User: The target is an IraD/Gp25-like domain-containing protein from Eubacteriales.

Target sequence: MLDVDVTVSDSRFKEHEANTLKQNIIFFCTTPKGSLPQMRGYGLDFTILDEPFSTLRMKATVDIISGVRDYYGVQINDIKVTADENGKTKIKIII

Starting nanobody: EVQLVESGGGVVQPGGSLRLSCVASRITFPIFIMAWYRQTPGNQRDWLATIPYGGKTDYADSVKGRFTVSRDNAKNTVYLQMNSLRPEDTALYYCRDNGRGYWGQGTLVTVSS

Structure prediction before any mutation:
């Protein structure tokens, strides 16, 4: 459904920390908000996937930036939300 | 490699209060998502509260309104303030680094008259 690619280029992270953060951010982006009873606000609002792409891009960008900051204390350096030839949403995150 | 050490457990009367601490060491970066659990003999660990780095907390219904989780990111420390304690709160209390999957050794809380 979503294709999420995370690159951690911040040299402050040791290798295992960077891998852990990458996996957690991918999990955040692929987890429907509300699906984890122990963290109700965790994840992405998947209803935005039914929106026109321009709205989807804006809402996903805001949700991911705020969620990654709120849950992991990390500021995203760059985020790009695009659609491929088949209309599949692709999210590229650089930390 | 993360090491979690809980403290602050003890014996308290019903209606009393205790504050538990969980200090994380062997970390070069902040702890991400931390949680508190408790365990009684013969039972699985029960989730109590979750606190991510940014402080948006979630609680189990059984402790909501009585327990408060907080964190001091500069000290790599998470706290559990327990108020209006009941005998059924008697348990071994654990913190967990949910981001890295590590558990502490636990601190015992006994609520008894």
């Amino acid at each position: 459904m979503l294709d999420v690619d995370v690159t951690v280029s911040d040299s402050r992270f040791k290798e295992h920390e960077a891998n852990t953060l990458k996996q957690n951010i991918i999990f955040f982006c692929t987890t429907p908000k509300g699906s984890l009873p122990q963290m109700r606000g965790y994840g992405l609002d998947f209803t935005i996937l039914d929106e026109p792409f321009s709205t989807l891009r804006m809402k996903a960008t805001v949700d991911i930036i705020s969620g990654v900051r709120d849950y992991y204390g990390v500021q995203i350096n760059d985020i790009k939300v695009t659609a491929d030839e088949n209309g599949k949403t692709k999210i590229k995150i650089i930390i | 490699e993360v090491q979690l050490v809980e403290s602050g457990g003890g014996v308290v009367q019903p209606g009393g209060s205790l504050r538990l601490s969980c200090v994380a060491s062997r970390i070069t970066f902040p702890i991400f998502i931390m949680a508190w659990y408790r365990q009684t003999p013969g039972n699985q660990r029960d989730w109590l509260a979750t606190i991510p780095y940014g402080g948006k907390t979630d609680y189990a219904d059984s402790v909501k309104g009585r327990f408060t989780v907080s964190r001091d990111n500069a000290k790599n420390t998470v706290y559990l303030q327990m108020n209006s304690l009941r005998p059924e709160d008697t348990a071994l209390y654990y913190c967990r680094d949910n981001g890295r999957g590590y558990w502490g050794q636990g601190t015992l809380v006994t609520v008894s008259s």

Model: All structures and binding outcomes here come from a prediction model, not from measurement.

User: Numbering each chain sequentially, what does the first round, I33→V in the nanobody's CDR1, do?

Model: It is predicted to be harmful. I33 nestles against target M39, Y71 and Y72, and with valine the model finds no reliable binding arrangement. Valine is one carbon shorter and may underfill this hydrophobic patch. The starting design remains the parent, the best so far and the base for the next mutation.

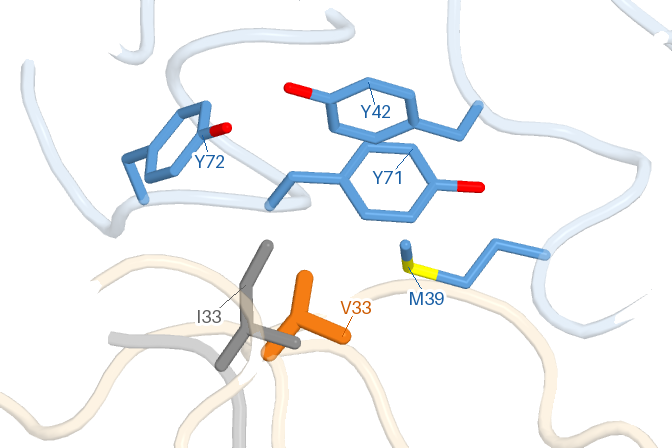
I33→V, with the old side chain gray, the new one orange, and target M39, Y42, Y71 and Y72 blue. Each close-up shows one of several predicted models, with close polar atoms joined by dashes; the discussion ignores those that don't recur across predictions.

User: What about Y53→F in CDR2?

Model: The modelled interaction gets weaker. Y53 makes a backbone-to-backbone hydrogen bond with target Y71 and rests against Y72 and G73. Phenylalanine removes only the hydroxyl, yet the complex becomes uncertain, which those contacts don't explain.

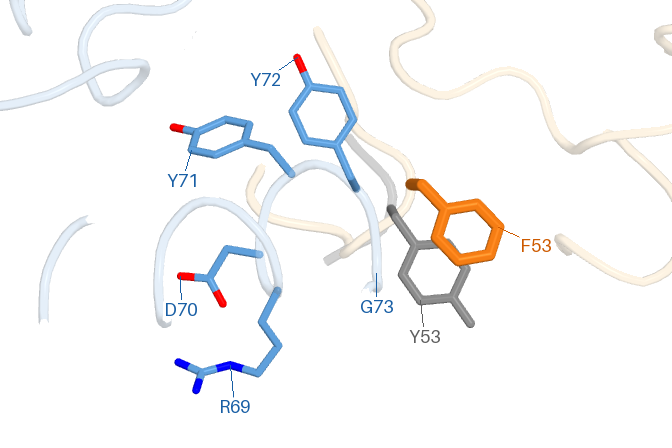
Y53→F beside target residues R69 through G73.

User: And F32→I in CDR1?

Model: That is expected to reduce affinity. F32 lies against target L21 and Y72, while the variant has no dependable placement. A branched side chain may be a poor substitute for the broad, flat ring.

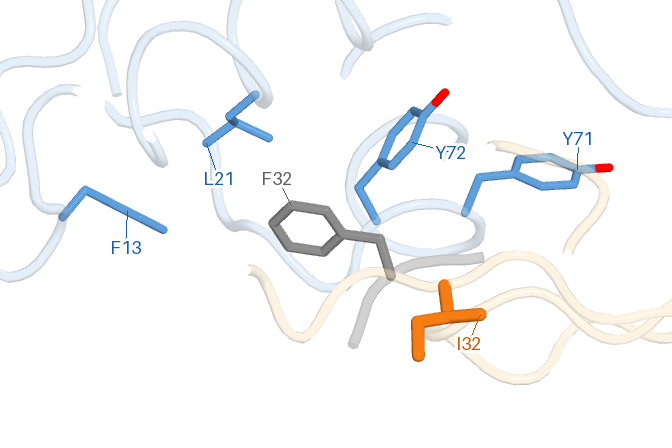
F32→I with target F13, L21, Y71 and Y72.

User: How does F29→L in the same loop fare?

Model: The nanobody is less likely to bind, by the model. F29 contacts target R12 and F13, and with leucine no clear interface emerges. Hydrophobicity alone apparently isn't enough here.

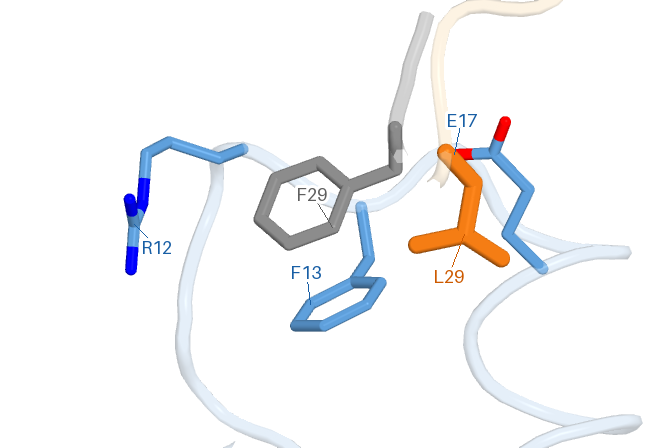
F29→L, laid onto the parent's pose, near target R12, F13 and E17.

User: What happens with T28→I, next door?

Model: It is predicted to be harmful. T28 hydrogen-bonds to E17 on a target helix. Isoleucine has no hydroxyl to offer that carboxylate, which may be why the model cannot settle on a bound position.

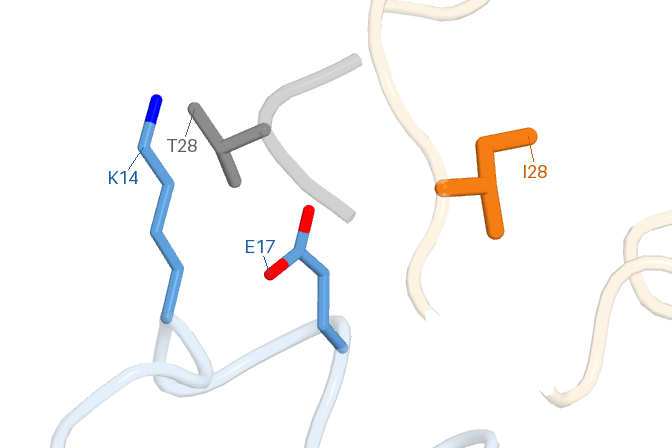
T28→I, laid onto the parent's pose, near target K14 and E17.

User: And D58→L in CDR2?

Model: The modelled interaction weakens. D58 sits against target loop residues Q38 and M39, whereas leucine leaves the docking unresolved. A polar group may suit the neighborhood of the glutamine better.

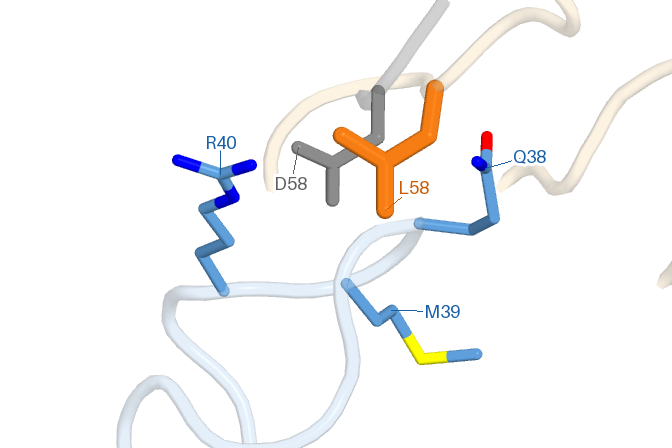
D58→L with target Q38, M39 and R40.

User: What does Y53→G do?

Model: It is expected to reduce affinity, and no trustworthy complex results. Glycine could in principle keep the backbone bond to target Y71, but it has no side chain to lay against Y72 and G73 and probably loosens CDR2.

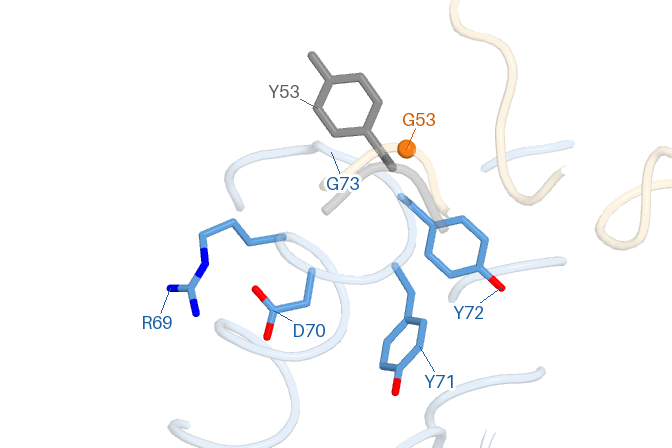
Y53→G beside target residues R69 through G73.

User: How about I33→N?

Model: By the model, binding becomes less likely, with no well-defined interface. Asparagine puts a polar amide where isoleucine meets target M39, Y71 and Y72. Together with valine, this suggests that the site needs both bulk and nonpolar character.

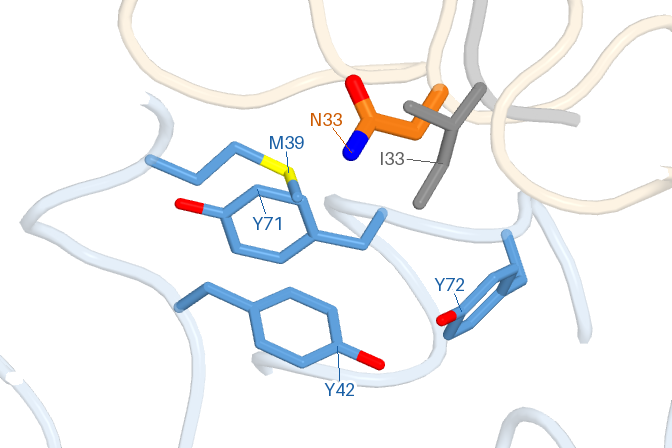
I33→N with target M39, Y42, Y71 and Y72.

User: What about R100→K in CDR3?

Model: It is predicted to be harmless but no help, so the parent stays. R100 only grazes target E17 and T20, and lysine holds no lasting contact, so there seems little to lose. Binder Y53 also loses touch with target G73, at no evident cost.

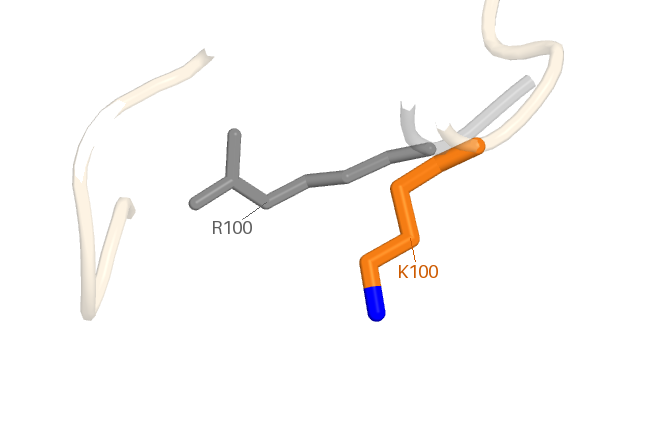
R100→K, with the parent laid onto the new pose and no target residue close enough to draw.

User: What does Y53→D do?

Model: It is predicted to be harmful. A short, charged side chain replaces the ring beside target Y72 and G73, and the nanobody's placement becomes doubtful. Phenylalanine, glycine and aspartate all fall short, suggesting that the whole tyrosine matters.

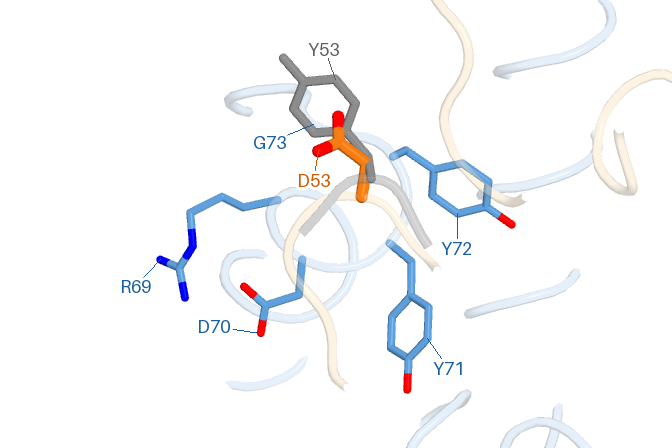
Y53→D, laid onto the parent's pose, beside target residues R69 through G73.

User: How does T50→D in CDR2 fare?

Model: Affinity is expected to fall. T50 touches target M39, and the variant yields no reliable complex. Burying a charge against methionine is probably costly.

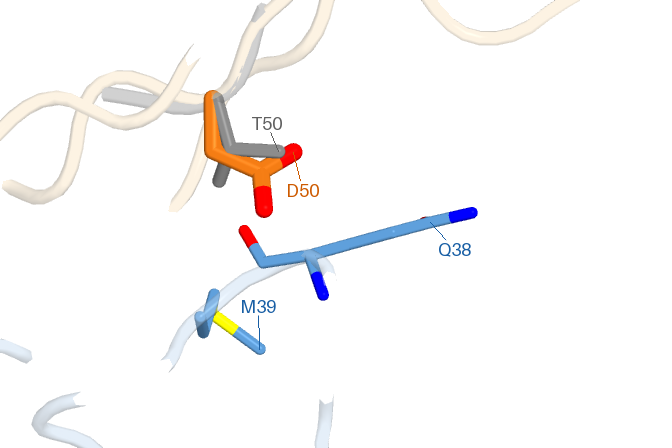
T50→D, laid onto the parent's pose, near target Q38 and M39.

User: And R100→S in CDR3?

Model: The modelled interaction is essentially unchanged, and the mutation is not kept. Where arginine skims target E17 and T20, serine makes no persistent contact. Meanwhile, binder F29 gains a contact with target E17, and binder Y53 loses one with target G73. Neither length nor positive charge appears necessary at position 100 in this parent.

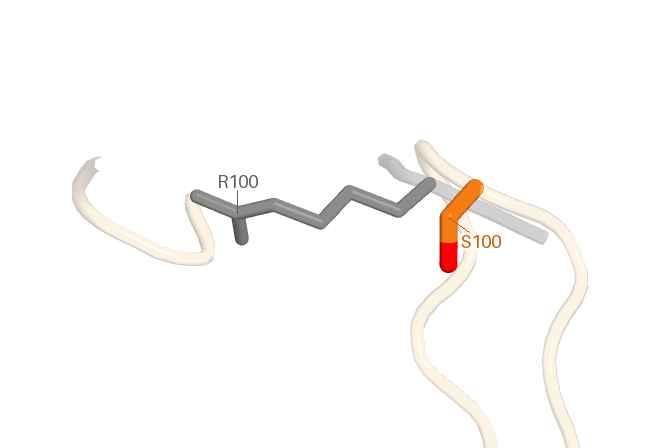
R100→S, with the parent laid onto the new pose and no target residue close enough to draw.

User: What about F29→Y?

Model: The modelled interaction gets much stronger, and this becomes the parent. Tyrosine keeps the contact with target F13 but not R12, and binder I33 now also reaches target Y42. The hydroxyl may suit these partly polar surroundings, though it shows no hydrogen bond to the target and the contacts don't fully explain so large a gain.

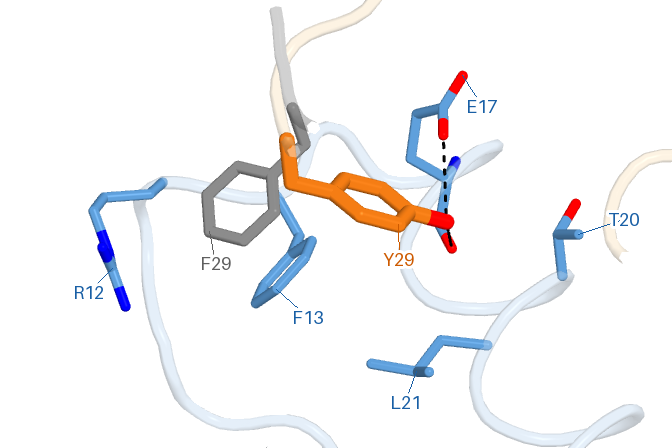
F29→Y with target R12, F13, E17, T20 and L21.

User: And Y29→S on that parent?

Model: It is expected to enhance affinity further and is carried forward. Serine still touches target F13 and adds a hydrogen bond to E17, while binder P30 also comes against F13. A ring is evidently unnecessary, and the shorter side chain may position its hydroxyl better for the glutamate.

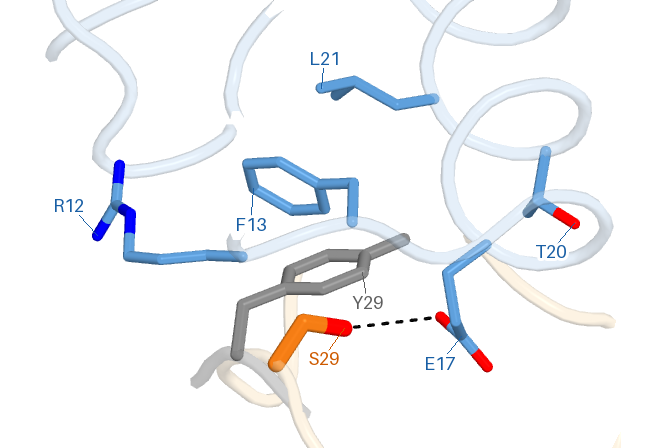
Y29→S with target R12, F13, E17, T20 and L21.

User: What does T28→I do in this background?

Model: It is predicted to be very harmful, so threonine stays. T28 now only brushes target R12, K14 and E17, yet isoleucine leaves no convincing bound arrangement. Such light contacts hardly explain the size of the loss, although a larger nonpolar group may be unwelcome among these charged residues.

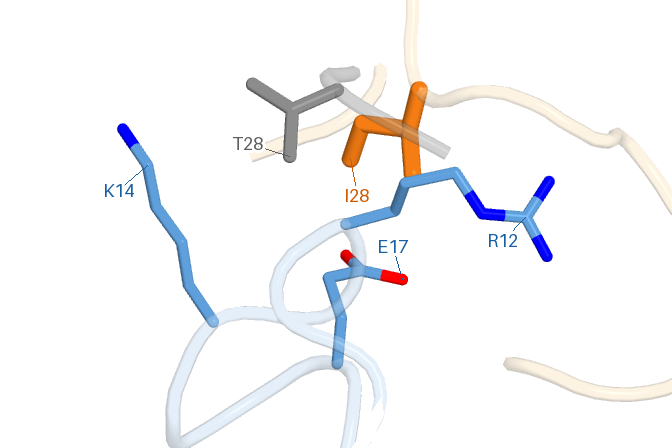
T28→I, laid onto the parent's pose, near target R12, K14 and E17.

User: How about G99→A in CDR3?

Model: The nanobody is more likely to bind, by the model, and the mutation is kept. Both residues hydrogen-bond through their backbone to target N24. Binder P30 and F32 lose their contacts with target F13 and L21, respectively, so the contacts don't account for the gain. Alanine may steady the loop by restricting its backbone.

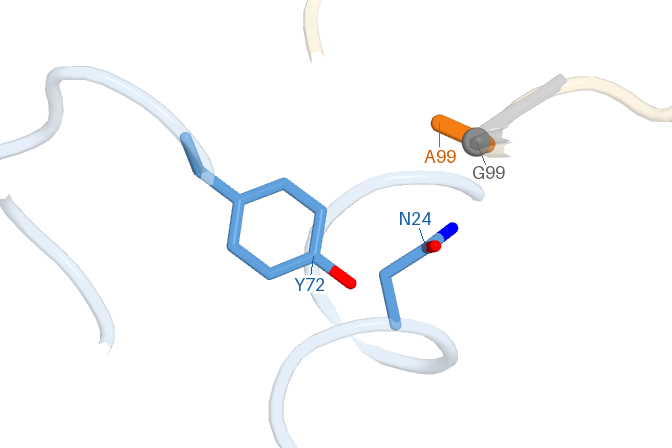
G99→A with target N24 and Y72.

User: Which design is best overall?

Model: The one carrying F29→S + G99→A, which the model finds far more likely to bind than the start and places with confidence.

Final sequence: EVQLVESGGGVVQPGGSLRLSCVASRITSPIFIMAWYRQTPGNQRDWLATIPYGGKTDYADSVKGRFTVSRDNAKNTVYLQMNSLRPEDTALYYCRDNARGYWGQGTLVTVSS

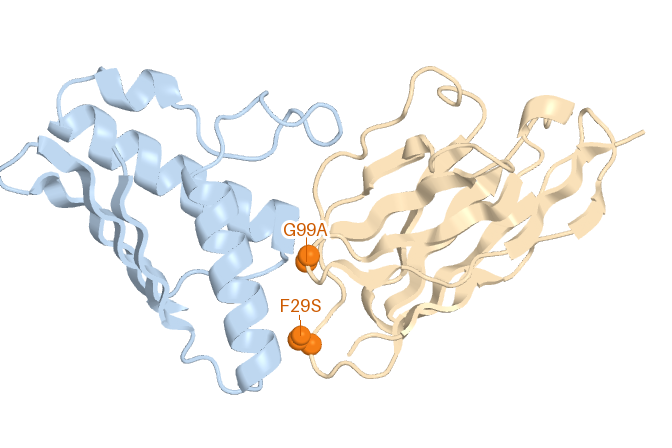
The final complex, with the target pale blue, the binder pale orange, and the changed side chains S29 and A99 as orange spheres.

User: What does this target want from a binder?

Model: The predictions favor a hydrophobic center, with binder I33 against target M39, Y42, Y71 and Y72, and the rings of binder F32 and Y53 against Y72. CDR2 adds backbone pairing, from Y53 to target Y71 and from G54 and G55 to target D70. Binder Y37, W47, T50 and D58 surround target Q38.

Near target F13, K14 and E17, the predictions favor small hydroxyl-bearing residues at binder positions 28 and 29. Alanine is preferred over glycine at 99, beside target N24. Binder R100 forms a salt bridge with target E17 in the final model, though it is replaceable in the starting design.

The predictions disfavor trimming binder F32, I33 or Y53, putting aliphatic side chains at 28, 29 or 58, and bringing an amide at 33 or an acid at 50 against target M39.